Nanobody variants against a pyridoxamine 5'-phosphate oxidase domain protein

The target was a pyridoxamine 5'-phosphate oxidase N-terminal domain-containing protein from Actinomycetes.

Target sequence: MTATLSTIGVDGLPQVTAVAFHYDEADGVFRISLNDSRQKARNLRRTPLATLFIIDPENRFRTLEVRAGVEVEPDADFSFAAEAGAKYGHDFHDHDLPGQTRSKVTFHPRRIVATDVTPH

Starting nanobody, numbered sequentially along the chain: EVQLVESGGGVVQPGGSLRLSCAASGFTSVLRKDSWVRQAPGKGPEWVSWIIDFLKEIFYADSVKGRFTISRDNSKNTLYLQMNSLRPEDTALYYCARDSLNAGGSRERYSSQGTLVTVSS

Here is the predicted structure of the unmutated complex.
């Protein structure tokens, strides 16, 4: 499942990208595997705040906005990249360039807004 | 007030079918994992199946895959478990549970009292 991730850029404007994510219901958090070479990784290390925006894939009028604090941890053995990619049929690290590293990014929700504007 | 109310249990012969329902009311949660849990006599609880609303993620225990189907009707706020090809080892108390996040990001957990399913000839 894909979310829109908004991170805060150096110019104060949001950088918006699509990400695959995992919801850990036991801990109430969201997680992504993130290639450390990407701009969003630099943004999160500088300003560890983000918004995830999720559209219900079966009803585009249902949306979830998650405003979160962010924790970035190295995925030194790529075990999280493999775990997170498994539900999509691959290892996220398989397409990285040699020498690239990955991080496990955890989103701790601070505010969640669910909206349903489905026409009757 | 928050409630989970299950129904549909009973006695059935091996190879038979039952459909369990779990109606939810009074919830203000924004993200929900709804589960069926069973506890056989003398055993600990076992996750049977769960579904995370919104995210469309579904789980089945290996022992029930291909026989049981979880579903939701969001307009009725009701969780279902269709149980086909029932076996004596499926005999247990079945209850539904909800793990959810509220608007402030806090977790809330609830479970129903349970309904007995007996598979016996």
């Amino acid at each position: 499942m894909t979310a829109t991730l908004s991170t805060i850029g150096v110019d104060g404007l949001p950088q918006v990208t699509a990400v695959a994510f995992h919801y850990d219901e036991a801990d109430g958090v969201f997680r992504i595997s993130l290639n450390d070479s990407r701009q969003k990784a630099r943004n999160l290390r500088r300003t560890p705040l983000a918004t995830l925006f999720i559209i219900d894939p079966e009803n585009r009028f249902r949306t979830l906005e998650v405003r979160a604090g962010v924790e970035v941890e190295p995925d030194a053995d790529f075990s999280f990249a493999a775990e997170a990619g498994a539900k999509y049929g691959h290892d996220f690290h398989d397409h990285d360039l040699p020498g690239q590293t990955r991080s496990k990014v955890t989103f701790h929700p601070r505010r969640i807004v669910a909206t349903d504007v489905t026409p009757h | 007030e928050v409630q989970l109310v299950e129904s549909g249990g009973g006695v059935v012969q091996p190879g038979g079918s039952l459909r369990l329902s779990c109606a939810a009311s009074g919830f203000t949660s924004v993200l929900r994992k709804d589960s069926w849990v069973r506890q056989a006599p003398g055993k600990g609880p076992e996750w049977v199946s769960w579904i995370i609303d919104f995210l469309k993620e579904i789980f089945y225990a290996d022992s029930v895959k291909g026989r049981f189907t979880i579903s939701r009707d969001n307009s009725k706020n009701t969780l279902y478990l269709q149980m086909n090809s029932l076996r004596p080892e499926d005999t247990a108390l079945y209850y539904c549970a909800r793990d959810s996040l509220n608007a402030g990001g806090s977790r809330e957990r609830y479970s129903s009292q349970g309904t007995l399913v007996t598979v016996s000839s």

Every structure and outcome here reflects a computational prediction of the interface, and none was measured in a laboratory.

Round 1. Binder Leu101 to Trp gave a poorer predicted binder than the starting design. The leucine had rested against target Tyr23, Gly28 and Ile112, and with tryptophan the model could not place the nanobody reliably. The double ring was probably too bulky for this space.

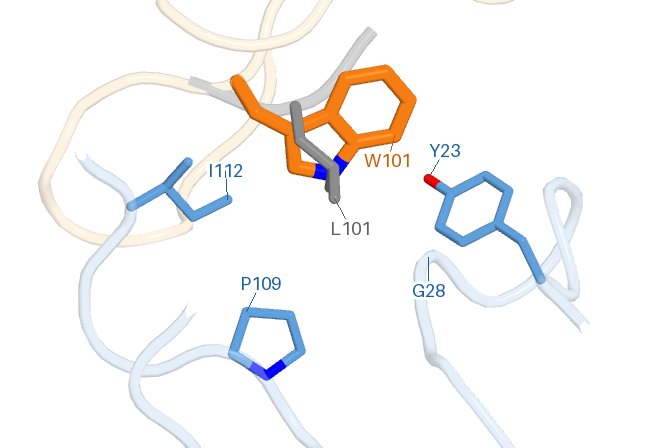
Binder Leu101 to Trp, with the old side chain in gray, the new one in orange, and target Tyr23, Gly28, Pro109 and Ile112 in blue. Each close-up shows one of several predicted models, with close polar atoms joined by dashes; the text counts only contacts that most of the models share.

Round 2. Binder Leu31 to Tyr and Leu55 to Arg together came out far behind the start in the prediction. Leu31 had touched target Tyr23, Phe30 and Leu64, while Leu55 met target Met1, Phe21, Tyr23 and Ile54. No dependable complex emerged. This hydrophobic surface may accept neither a larger ring nor a charge, though the mutations were not separated.

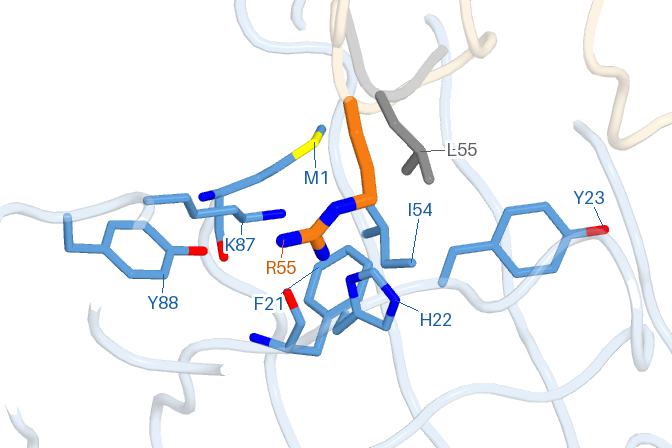
Binder Leu55 to Arg, overlaid on the earlier pose, near target Met1, Phe21, Tyr23 and Ile54.

Round 3. Binder Arg107 to Trp was predicted to weaken binding. Arginine had hydrogen-bonded to the backbone of target Glu25 and Ala26 and lain along Ala26, Asp27 and Gly28. The variant's placement was uncertain, but a rigid, uncharged ring presumably suited this acidic stretch less than a flexible, positive side chain.

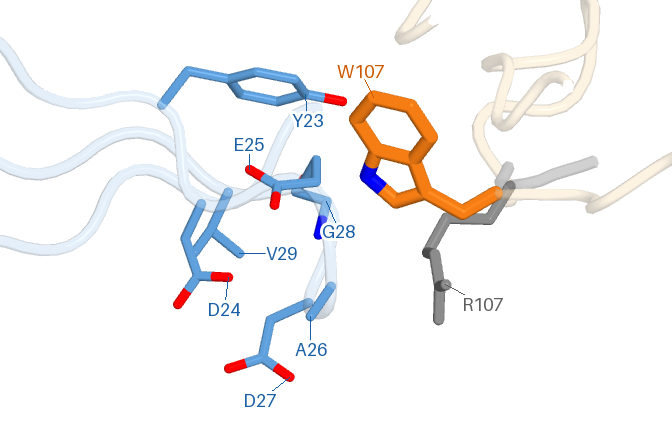
Binder Arg107 to Trp, overlaid on the earlier pose, beside target Tyr23 through Val29.

Round 4. With binder Leu31 to Trp, the nanobody was less likely to bind, by the model. Leucine's fit against target Tyr23, Phe30 and Leu64 gave way to an unresolved arrangement. Since tryptophan is also hydrophobic, size or shape was the likelier problem.

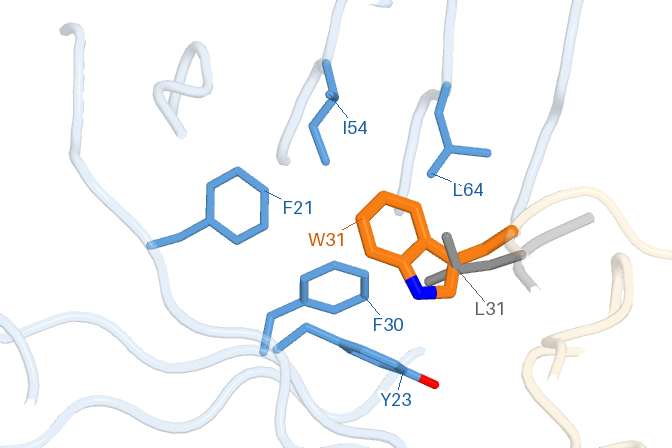
Binder Leu31 to Trp among target Phe21, Tyr23, Phe30, Ile54 and Leu64.

Round 5. Binder Leu55 to Gly made a far poorer predicted binder. It removed the side chain that had covered target Met1, Phe21, Tyr23 and Ile54, and the model found no convincing way to dock the variant. Lost hydrophobic burial was a plausible cause, perhaps compounded by a more flexible loop.

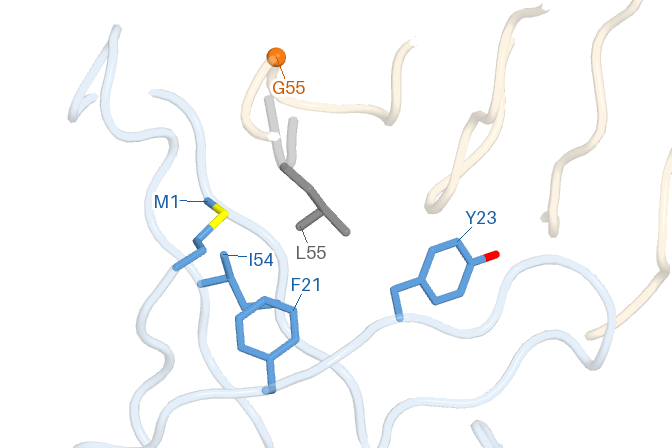
Binder Leu55 to Gly, superimposed on the earlier pose, with target Met1, Phe21, Tyr23 and Ile54.

Round 6. Binder Asp53 to Trp came out behind in the prediction, leaving the start as the current lead. Aspartate had formed a salt bridge with target Arg62, which a neutral indole cannot do. The variant had no reliable placement, so lost charge and added bulk both remained possible explanations.

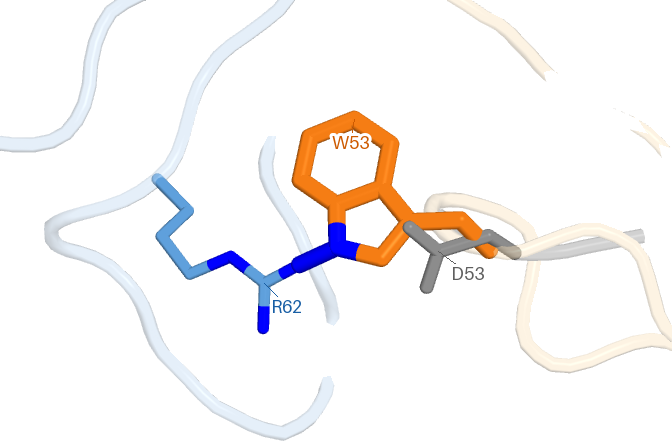
Binder Asp53 to Trp beside target Arg62.

Round 7. Binder Gly104 to Asp improved the modelled interface, and this variant became the current lead. Both residues only grazed target Pro109 and Arg110. Elsewhere, binder Phe54, Leu55 and Arg107 lost their packing against target Ile55, Ile54 and Ala26, respectively. The contacts did not explain the gain, although longer-range attraction to target Arg110 or a stiffer loop might have contributed.

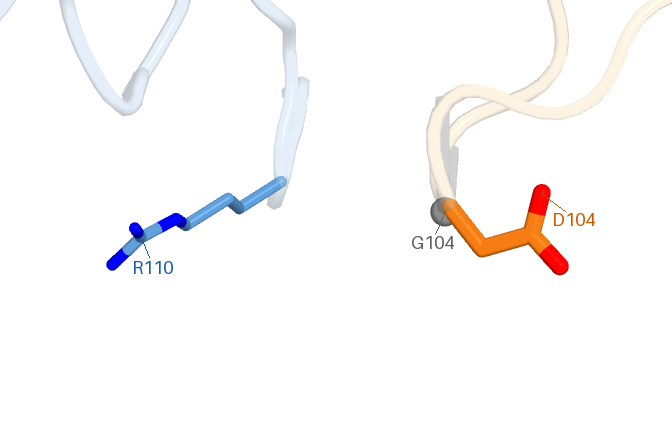
Binder Gly104 to Asp near target Arg110.

Round 8. Binder Phe54 to Asn was predicted to weaken binding greatly. The phenyl ring had nestled among target Ile54, Asp56, Arg62, Thr63 and Leu64, and without it no trustworthy complex formed. A small polar amide probably could not replace so broad a packing surface.

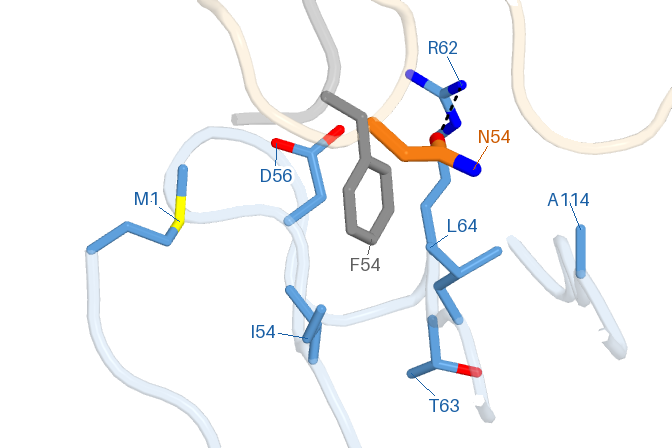
Binder Phe54 to Asn with target Ile54, Asp56, Arg62, Thr63 and Leu64.

Round 9. Binder Lys33 to Arg left the prediction essentially unchanged and was not kept. Either residue lay against target Glu25 and formed a salt bridge with it, suggesting that the positive charge mattered more than the group carrying it.

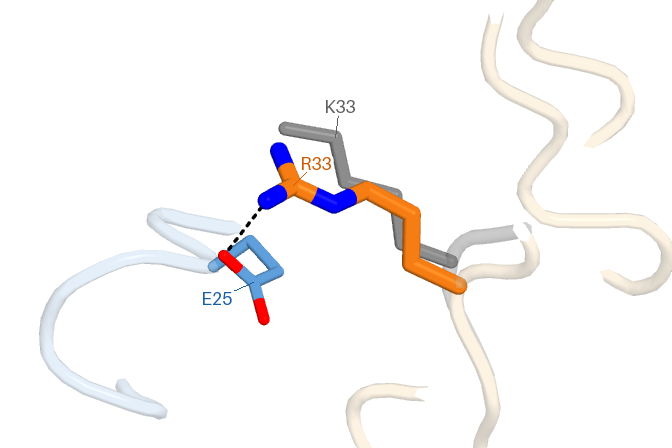
Binder Lys33 to Arg beside target Glu25.

Round 10. With binder Gly105 to Arg, the modelled interface deteriorated. Glycine had only brushed target Pro109, whereas arginine hydrogen-bonded to its backbone and leaned on both Pro109 and Arg110. However, binder Phe54 traded target Ile54 and Asp56 for Ala114, and binder Leu101 lost target Tyr23, although binder Leu55 regained target Ile54. The new contacts at the edge may have come at the expense of the central fit.

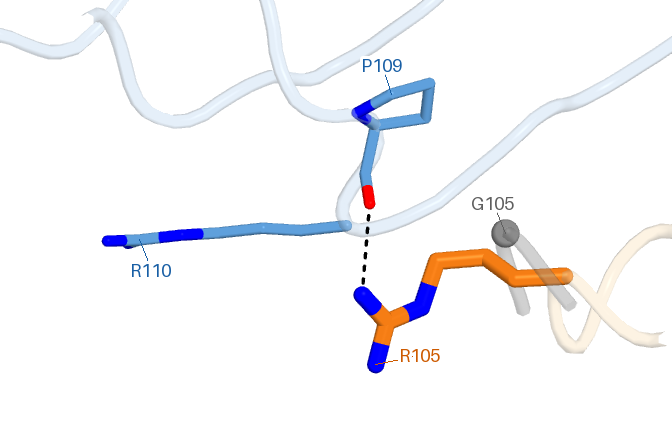
Binder Gly105 to Arg with target Pro109 and Arg110.

Round 11. Binder Ile52 to Leu produced a poorer predicted binder. Both isomers touched target Tyr23, so the contacts offered no explanation. Isoleucine's branching near the backbone may have suited the local structure better.

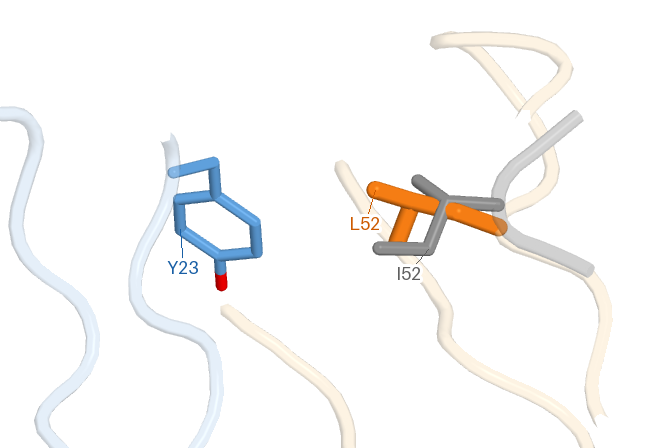
Binder Ile52 to Leu beside target Tyr23.

Round 12. Binder Asp53 to Glu was predicted to strengthen binding and joined Asp104 in the current lead. The salt bridge to target Arg62 persisted, though glutamate also approached the like-charged target Asp56. Binder Arg32 no longer sat close to target Arg62, and binder Arg107 gained a hydrogen bond to the backbone of target Asp27. The longer acid may have preserved the ion pair while easing repulsion between the arginines.

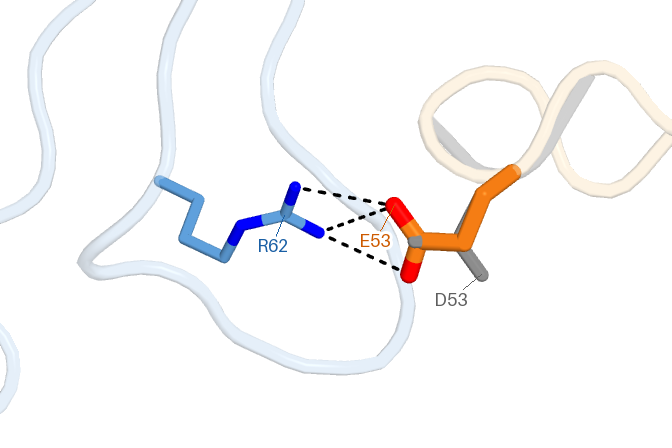
Binder Asp53 to Glu beside target Arg62.

Round 13. Binder Leu31 to Arg with Ala103 to Tyr made the nanobody much less likely to bind, by the model, and left its position unresolved. Leu31 had faced target Tyr23, Phe30 and Leu64, where burying a charge would probably be costly. Ala103 had shared a main-chain hydrogen bond with target Ile112, which a bulky ring might disturb. Either mutation could have been responsible.

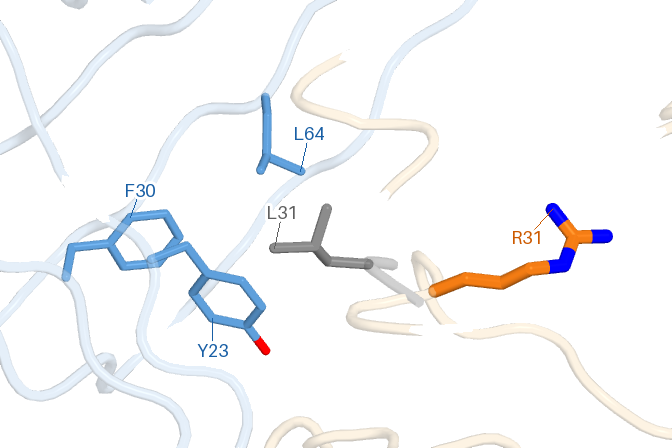
Binder Leu31 to Arg, overlaid on the earlier pose, among target Tyr23, Phe30 and Leu64.

Round 14. Binder Leu101 to Tyr and Arg107 to Asn fell far behind in the prediction. In the current lead, Leu101 touched target Tyr23 and Ile112, and Arg107 hydrogen-bonded to the backbone of target Ala26 and Asp27. The variant could not be docked with confidence. Crowding at 101 and lost reach and charge at 107 would both fit earlier rounds, but their shares were unknown.

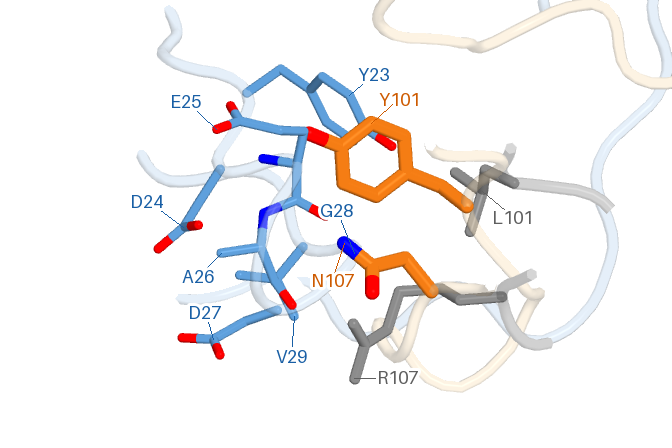
Binder Leu101 to Tyr and Arg107 to Asn, superimposed on the earlier pose, with target Tyr23 through Val29.

Round 15. After binder Val30 to Thr and Lys56 to Gly, the modelled interface deteriorated sharply. Threonine kept valine's contact with target Ala114 but lost Ile112. Glycine gave up lysine's salt bridges to target Asp56 and Glu58 and scarcely reached Pro57, while binder Phe54 slipped off target Ile54 and Asp56. Lost ion pairs and reduced packing could each have contributed.

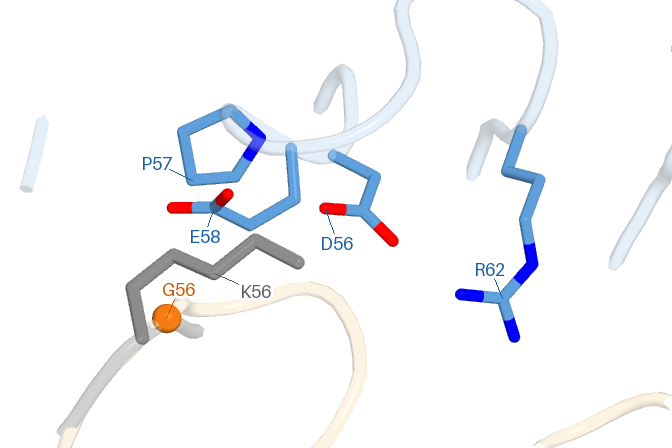
Binder Lys56 to Gly with target Asp56, Pro57, Glu58 and Arg62.

Round 16. Binder Ile52 to Phe was predicted to weaken binding. The ring retained target Tyr23 and also reached Glu25, but binder Leu31 lost target Phe30 and Leu64, and binder Asp99 came near the like-charged target Glu25. As with leucine at this position, a shape unlike isoleucine's seemed to fit less well, here perhaps by displacing a neighbor.

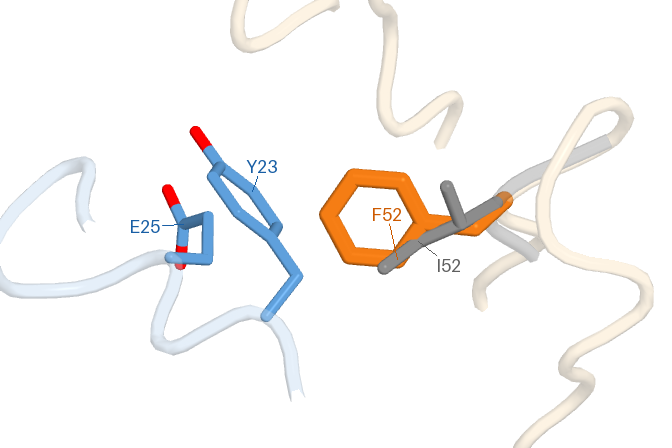
Binder Ile52 to Phe with target Tyr23 and Glu25.

Round 17. Binder Arg32 to Ser and Arg107 to Lys came out ahead in the prediction, and both entered the current lead. Neither residue at 32 made steady contact with the target. Lysine exchanged arginine's hydrogen bonds to target Ala26 and Asp27 for a backbone hydrogen bond and a salt bridge with target Glu25. That pairing may have offset the approach of binder Asp99 to the same glutamate, but neither mutation was tested alone.

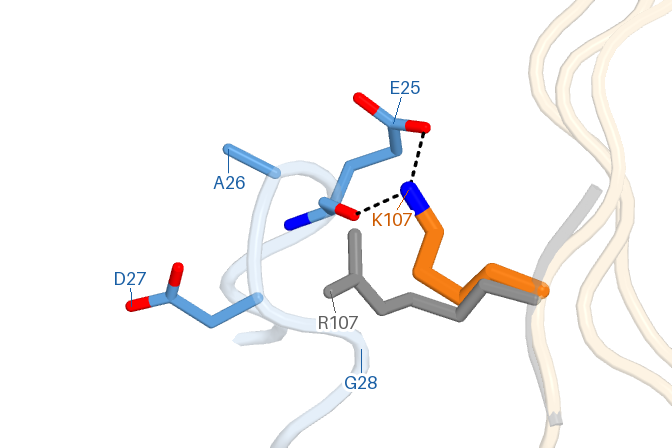
Binder Arg107 to Lys beside target Glu25, Ala26, Asp27 and Gly28.

Round 18. Binder Glu57 to Trp gave a poorer predicted binder. Tryptophan settled against target His22 and Tyr23 but gave up the salt bridge to target Lys87, and binder Lys107 lost its hydrogen bond and salt bridge with target Glu25. The added packing apparently did not repay these polar losses.

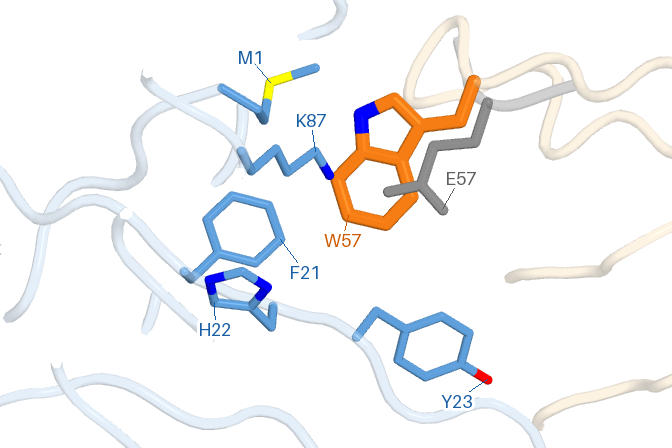
Binder Glu57 to Trp near target His22, Tyr23 and Lys87.

The best design overall came from round 17 and carried Arg32 to Ser, Asp53 to Glu, Gly104 to Asp and Arg107 to Lys. It was a far better predicted binder than the start, although confidence in its modelled interface was only moderate.

Final nanobody: EVQLVESGGGVVQPGGSLRLSCAASGFTSVLSKDSWVRQAPGKGPEWVSWIIEFLKEIFYADSVKGRFTISRDNSKNTLYLQMNSLRPEDTALYYCARDSLNADGSKERYSSQGTLVTVSS

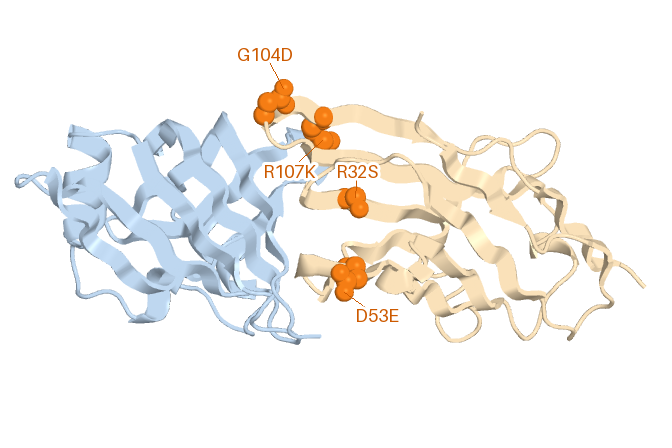
The whole final complex, with the target in pale blue, the binder in pale orange and the side chains that differ from the start as orange spheres.

The predictions favored a closely fitted hydrophobic center. Binder Leu31, Ile52, Leu55 and Leu101 gathered around target Tyr23, while binder Phe54 covered target Ile54 and Leu64. Beside them, binder Val30 and the backbone of Ala103 met target Ile112, though neither was changed alone.

Around that center, the model preferred complementary charges on the binder: Glu53 for target Arg62, Glu57 for target Lys87, and Lys or Arg at 33 for target Glu25. Binder Lys56, facing target Asp56 and Glu58, and binder Lys107, facing target Glu25, fitted the same pattern, with support from paired mutations. Binder Asp104 helped without a clear contact.

The changes to avoid, by these predictions, were aromatic rings in place of the binder's aliphatic residues at 31, 52 and 101, small or polar replacements at 54 and 55, and bulky additions at 57 or 105 that gained local contacts while disturbing established ones.